User: The target is the helix-hairpin-helix DNA-binding motif class 1 domain-containing protein from Pseudomonas: MRFIWIVTLLALLSPWAGACEPSAIAATKPADPAPLNINVADATALQRLRGIGAVKAQAIVDHRQAHGAFASVDELLEVKGIGKALLQRNRELLSVD
The starting antibody, numbered sequentially along its heavy (HC) and light (LC) chains: VH: QVQLQQSGAELARPGASVKLSCKASGYTFTDYDISWVKQRTGQGLEWIGENNIFFDYTYHNEKFRGKATLTADKSSSTAYVQLSSLTSEDSAVYFCARIDSPLSLDYWGQGTLVTVSA VL: DVLMTQTPLSLPVSLGDQASISCRSSQSLVDGDGDNLLEWYLQKPGQSPKLLIYKASNRASGVPDRFSGSGSGTDFTLKISRVEAEDLGVYYCFQGLHDPPTFGGGTKLEIK

This is the structural model for those sequences.
């Protein structure tokens, strides 16, 4: 279990080791793992999501290729086989950016 | 030859904690989630929670929130459940099981008996 | 939580009999693809559960064809055409579509 938050506004500070560099993400391992970006993830990575097998993973990839990038995670509901229960179960693991 | 090998039986006193292990072999550990299931003696099965190994993310049954903490160690291909503040109601066999797509528990460990007695 | 109600709780049979076990869910188990995400597990005495049926009607690898699953929506049935001694134990239905995943209460298949 690992969440990696990509926190663009909080790219910050370091701490406790005393090594300071403004570009460093000295900071840190995020407390939560970063979400999976559904606009760049390949079908193999998408299959690591709960309830997403090869067919649904490929459907996500095909949808973004045919219709362009998802503007929000909720747009996954437009993909065949992706219902509200499945989306809500995975929501915290997903991002569009 | 998928195997889930669980740790040995535990005898504990009320209020203590125990940590049970489930070592996976025969497959790529990060490709599959691990669920934990409780079975009290002579009773049915309860789903405790699930660890998504790839994302390091845990799904919990609200009934077990605060009771069971699920973790995993990718380097040793081992999943863990820690049971805290033990009471006699925690006396049970605890199974780990691998989740396959779509949501099948396709391989199970042999179970670990936890006995809590004063 | 989705309630999974199994009937009967105990099913005494003679070897060679047909057996039928019912599972009813409090919510539909149909997913976005139209699949019925209902599974059956058998727990033999002293063993861990084993997957028998997935998606309501598909036999898992190595499961004999005397086991068949059927049903849709909220009502599901497991049938055993000719019970053998190795089939004795407790049968559980299971759903993982809705959180939290839940098991039925079990049906004990036993000799009369």
């Amino acid at each position: 279990m690992r969440f990696i938050w990509i926190v663009t506004l909080l790219a910050l500070l370091s701490p406790w080791a005393g090594a300071c560099e403004p570009s460093a993400i000295a900071a840190t391992k995020p407390a939560d793992p970063a979400p999976l970006n559904i606009n760049v993830a390949d079908a193999t990575a998408l299959q690591r999501l709960r309830g997403i097998g090869a067919v649904k993973a490929q459907a996500i990839v095909d949808h973004r290729q045919a219709h362009g990038a998802f503007a929000s995670v909720d747009e996954l509901l437009e993909v065949k086989g992706i219902g509200k229960a499945l989306l809500q179960r995975n929501r915290e693991l997903l991002s569009v950016d | 030859q998928v195997q889930l090998q669980q740790s040995g039986a535990e005898l504990a006193r009320p209020g203590a904690s125990v940590k049970l292990s489930c070592k996976a072999s025969g497959y790529t550990f990060t490709d599959y989630d691990i669920s934990w299931v409780k079975q009290r003696t002579g009773q049915g099965l309860e789903w405790i929670g699930e660890n998504n190994i790839f994302f390091d993310y845990t799904y919990h049954n609200e009934k077990f929130r605060g009771k069971a903490t699920l973790t995993a160690d990718k380097s040793s291909s081992t999943a863990y459940v820690q049971l805290s503040s033990l009471t006699s109601e925690d006396s049970a066999v605890y199974f780990c099981a691998r989740i396959d797509s779509p949501l099948s528990l396709d391989y199970w460990g042999q179970g670990t008996l936890v006995t809590v007695s004063a | 939580d989705v309630l999974m109600t199994q009937t009967p709780l105990s099913l005494p049979v003679s070897l060679g009999d047909q057996a039928s076990i019912s599972c009813r869910s409090s919510q539909s188990l149909v997913d976005g693809d139209g699949d019925n995400l209902l599974e059956w597990y058998l727990q033999k005495p002293g063993q861990s559960p084993k997957l028998l049926i997935y998606k309501a009607s598909n036999r898992a690898s190595g499961v004999p064809d005397r086991f068949s699953g059927s049903g849709s929506g909220t009502d599901f049935t497991l049938k055993i055409s000719r019970v053998e001694a190795e089939d004795l134990g407790v049968y559980y239905c299971f759903q993982g579509l809705h959180d939290p995943p839940t098991f039925g209460g079990g049906t004990k298949l036993e000799i009369k």

Expert: All structures and binding effects here are computed, not measured.

User: What happens with HC D to N at position 56, Y to R at 57 and S to H at 101, plus LC L to I at 37?

Expert: The variant ranks lower, with no reliable pose. HC Y57, in CDR-H2, hydrogen-bonds to target E92 and lies against L93, so replacing it is the likeliest cause.

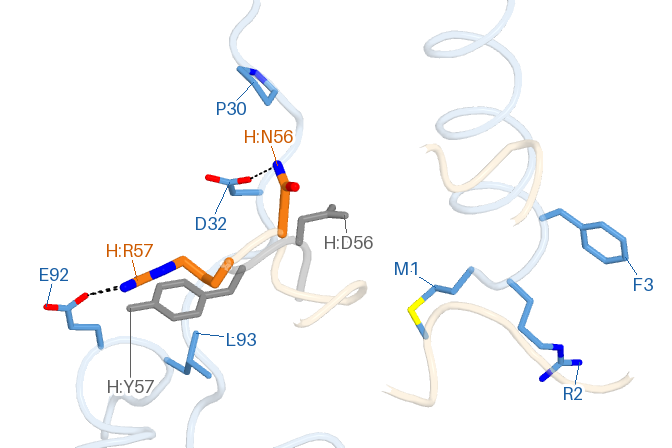
HC Y57R and D56N near target E92 and L93, with old side chains gray, new ones orange and target residues blue. Only one of the repeated predictions is pictured each time, with dashes for its possible hydrogen bonds; some don't hold up in repeat predictions, and the text doesn't count them.

User: HC D to A at 31, N to W at 51, F to E at 55 and T to I at 58?

Expert: Binding is predicted to be far weaker, and the pose is uncertain. HC F55 covers target L36, R48, L49 and L93, a largely hydrophobic patch that probably disfavors glutamate.

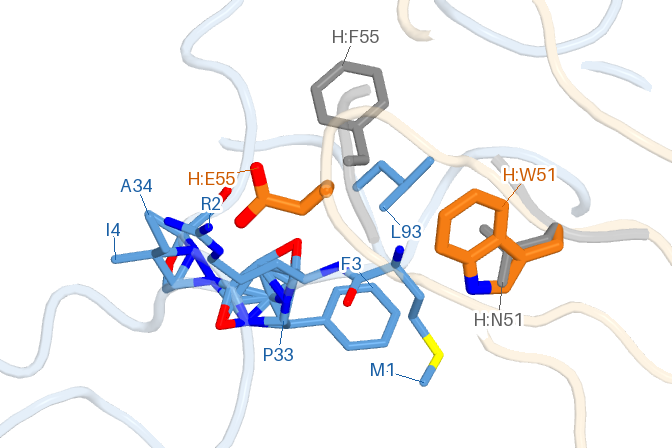
HC F55E and N51W overlaid on the parent pose, near target A34 and L93.

User: HC N to S at 51, F to S at 54 and Y to M at 57, with LC L to I at 97?

Expert: This ranks far lower. No dependable pose emerges, perhaps because two rings disappear: HC F54, against target R48, and HC Y57.

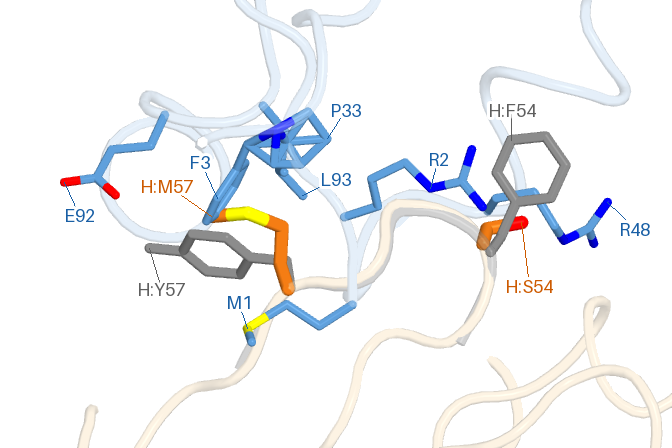
HC Y57M and F54S overlaid on the parent pose, near target R48, E92 and L93.

User: HC D to H at 33 and LC G to A at 32?

Expert: The modelled interface improves, making this the parent sequence. In CDR-H1, aspartate only grazed target R48 and R50; histidine hydrogen-bonds to the R48 backbone and rests against R50. LC A32 settles onto target G81, though HC L103 loses target G51. Either mutation could contribute.

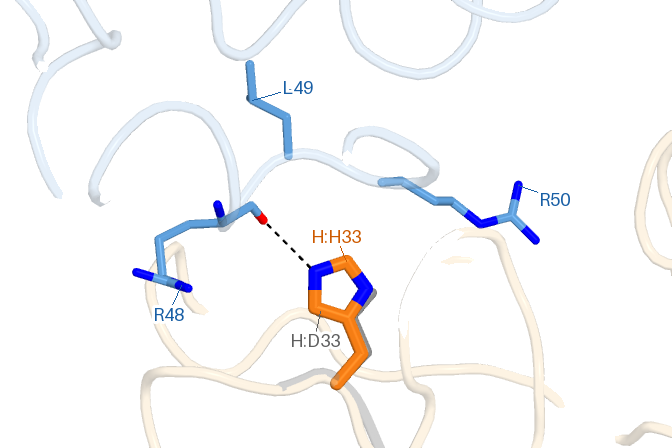
HC D33H beside target R48 and R50, with the old binder overlaid on the new pose.

User: HC H to E at 33, E to D at 50, F to V at 55 and L to Q at 103?

Expert: These are expected to reduce affinity sharply, and placement is unreliable. The histidine goes, valine may underfill the hydrophobic patch, and shortening HC E50 could strain its salt bridge to target R50.

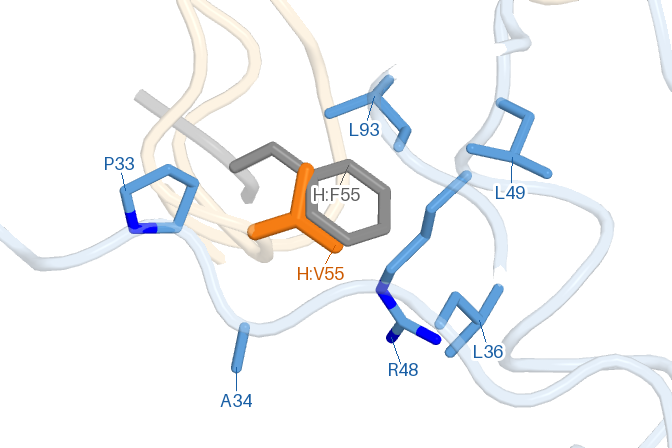
HC F55V near target L36, L49 and L93.

User: HC D to V at 31 and Y to D at 57, with LC A to P at 32 and G to A at 96?

Expert: The variant is predicted to bind more weakly. HC D57 gains a salt bridge to target R50, and LC P32 reaches target I82 and G83. Losses apparently outweigh this: HC 31's salt bridge to target R48, and hydrogen bonds from HC 57 and Y59 to target E92 and R89, respectively.

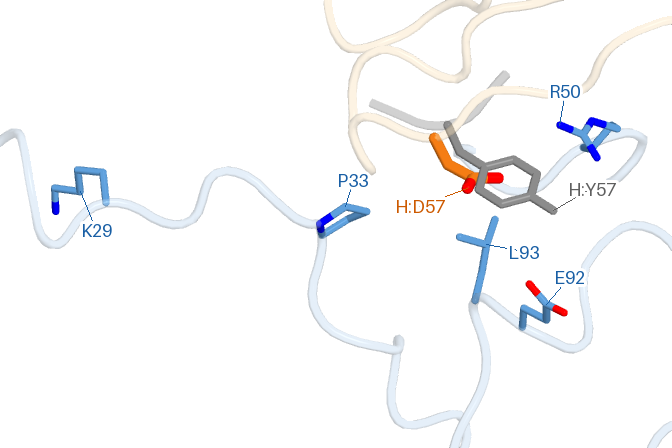
HC Y57D near target R50, E92 and L93.

User: LC H to Y at 98?

Expert: The ranking is essentially unchanged, so the parent sequence stays. This CDR-L3 position trades a glancing contact with target R89 for packing against A85, without evident benefit.

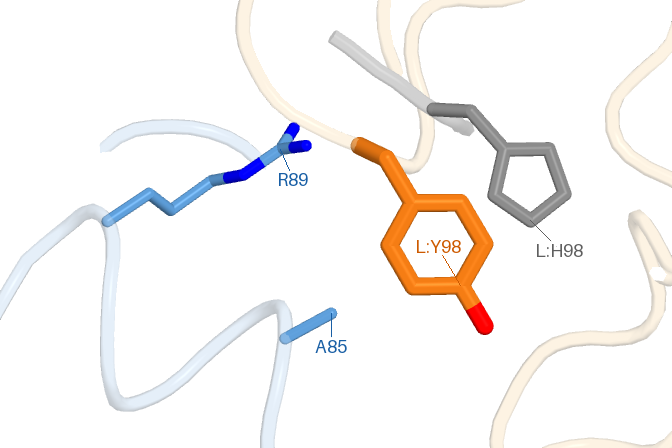
LC H98Y near target A85 and R89.

User: HC F to E at 54, D to T at 56 and Y to E at 59, with LC D to Y at 33?

Expert: The modelled interface deteriorates badly, leaving no trustworthy pose. The rings against target R48, R50 and R89 go, as does LC D33's salt bridge to target K56. Any of these might matter.

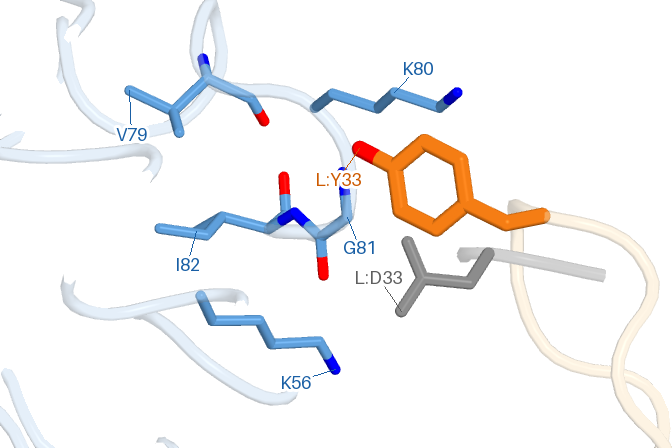
LC D33Y overlaid on the parent pose, near target K56.

User: HC F to L at 54?

Expert: This alone is predicted to impair binding severely, and the pose becomes uncertain. Leucine is hydrophobic too, so target R48 seems to favor a flat aromatic face.

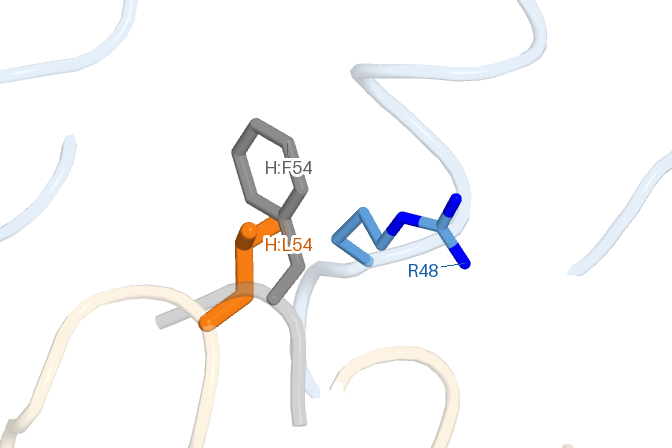
HC F54L beside target R48.

User: HC P to D at 102?

Expert: It ranks higher and becomes the parent sequence. Proline only brushed target G51, and aspartate makes no lasting contact. HC L103 regains G51, while HC S101 loses a hydrogen bond to the target G53 backbone. CDR-H3 may settle better without proline, but the contacts leave the reason unclear.

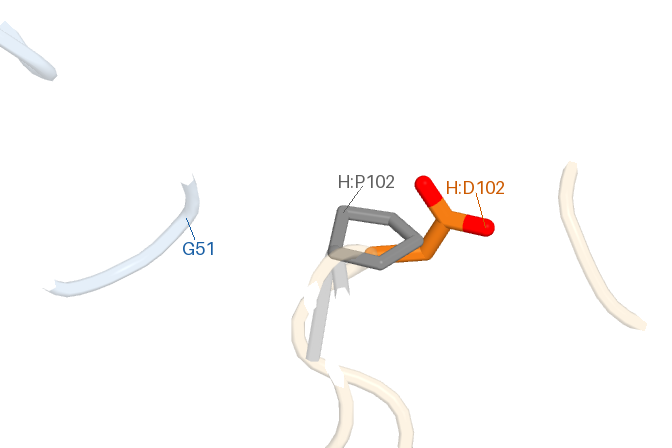
HC P102D near target G51.

User: HC Y to R at 57 and D to N at 100, with LC A to D at 60 and L to F at 97?

Expert: Much weaker binding is predicted, without a credible pose. Arginine again replaces the ring against target E92 and L93, and a bulkier LC 97 might disturb its backbone hydrogen bond to target R89.

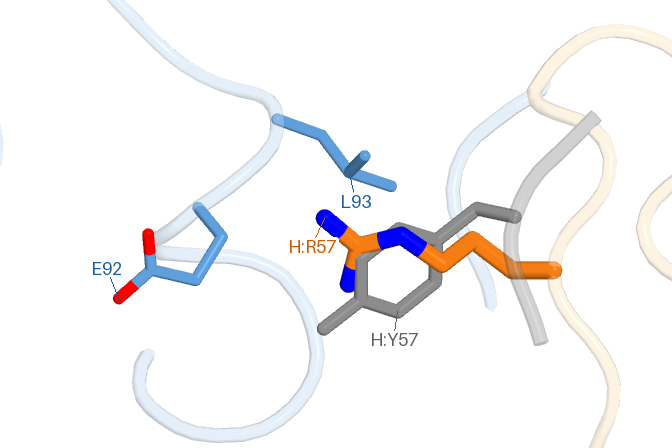
HC Y57R near target E92 and L93.

User: HC F to V at 54, F to M at 55, Y to F at 57 and L to Y at 103?

Expert: The variant ranks far lower and cannot be placed reliably. Losing the ring on target R48 may suffice, as leucine suggested, so the other mutations are hard to judge.

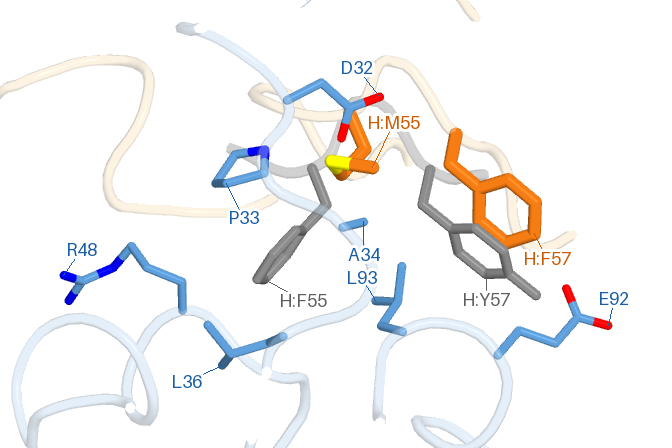
HC F55M and Y57F overlaid on the parent pose, near target L36, E92 and L93.

User: LC D to N at 31, D to F at 33, G to Y at 96 and L to W at 97?

Expert: A large drop in affinity is expected, with the pose unresolved. Two negative charges near target K56 vanish, and large rings may crowd the CDR-L3 backbone where it hydrogen-bonds to target R89.

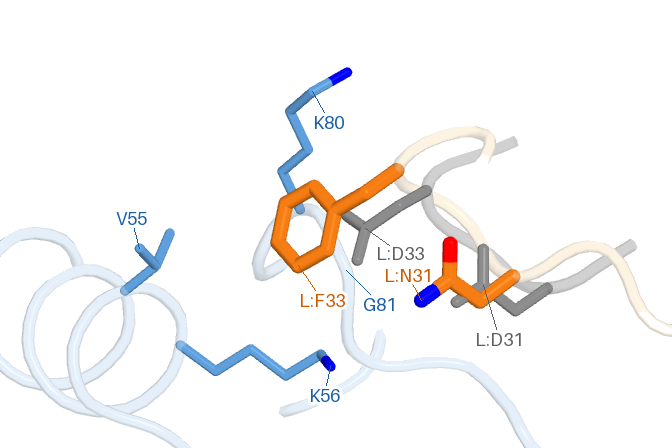
LC D33F and D31N near target K56.

User: HC D to S at 56 and D to N at 100, with LC N to S at 36 and H to Y at 98?

Expert: This is predicted to bind more tightly and becomes the parent sequence. LC Y98 and L97 now lie against target A85, while HC E50 and Y59 lose packing on target R50 and R89, respectively. Tyrosine alone was neutral earlier, and the other mutated positions make no lasting contact, so the gain may be indirect.

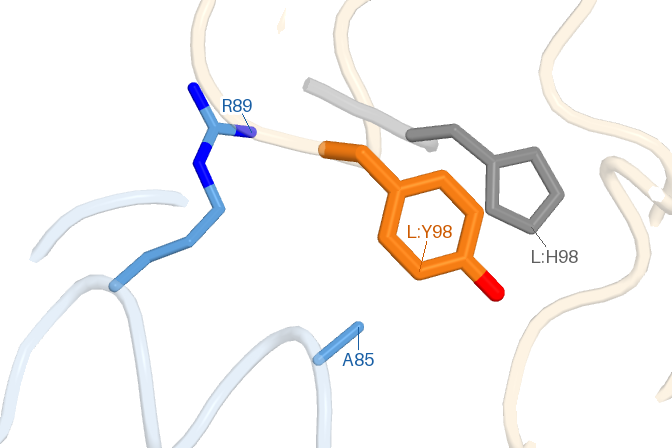
LC H98Y beside target A85 and R89.

User: HC Y to H at 32, H to D at 33, S to D at 56 and N to D at 100?

Expert: The modelled interface deteriorates. Although HC E50 packs against target R50 again, HC 33 loses its hold on R50 and the R48 backbone. That plausibly explains the decline, but the mutation is not isolated.

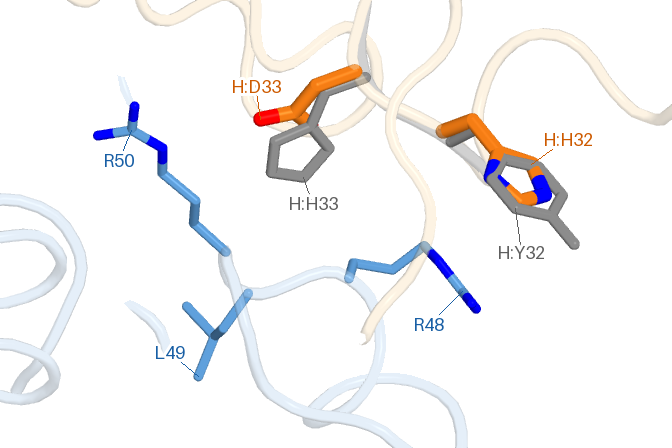
HC H33D and Y32H near target R48 and R50.

User: Which design is best, and what does this target want?

Expert: The last parent sequence ranks far above the start, with a confidently modelled interface: VH: QVQLQQSGAELARPGASVKLSCKASGYTFTDYHISWVKQRTGQGLEWIGENNIFFSYTYHNEKFRGKATLTADKSSSTAYVQLSSLTSEDSAVYFCARINSDLSLDYWGQGTLVTVSA VL: DVLMTQTPLSLPVSLGDQASISCRSSQSLVDADGDSLLEWYLQKPGQSPKLLIYKASNRASGVPDRFSGSGSGTDFTLKISRVEAEDLGVYYCFQGLYDPPTFGGGTKLEIK

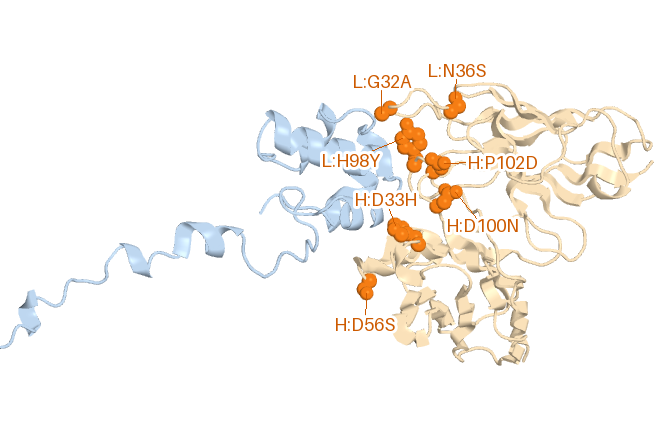
The final complex, target pale blue and binder pale orange, with changed side chains as orange spheres.

It carries HC H33, S56, N100 and D102, and LC A32, S36 and Y98.

The predictions favor aromatics at HC 54 against target R48, HC 55 against L36 and L93, HC 57 against E92 and L93, and HC 59 against R50. Only HC 54 was changed alone. Histidine appears to suit HC 33, beside target R48 and R50.

They also favor keeping acids opposite the target's positive charges: HC D31 with R48, HC E50 with R50, LC D33 with K56, and LC D99 with R50 and R89. Avoid replacing the CDR-H2 rings with charged or aliphatic residues, and be wary of bulk at LC 96 and 97, whose backbones hold target R89.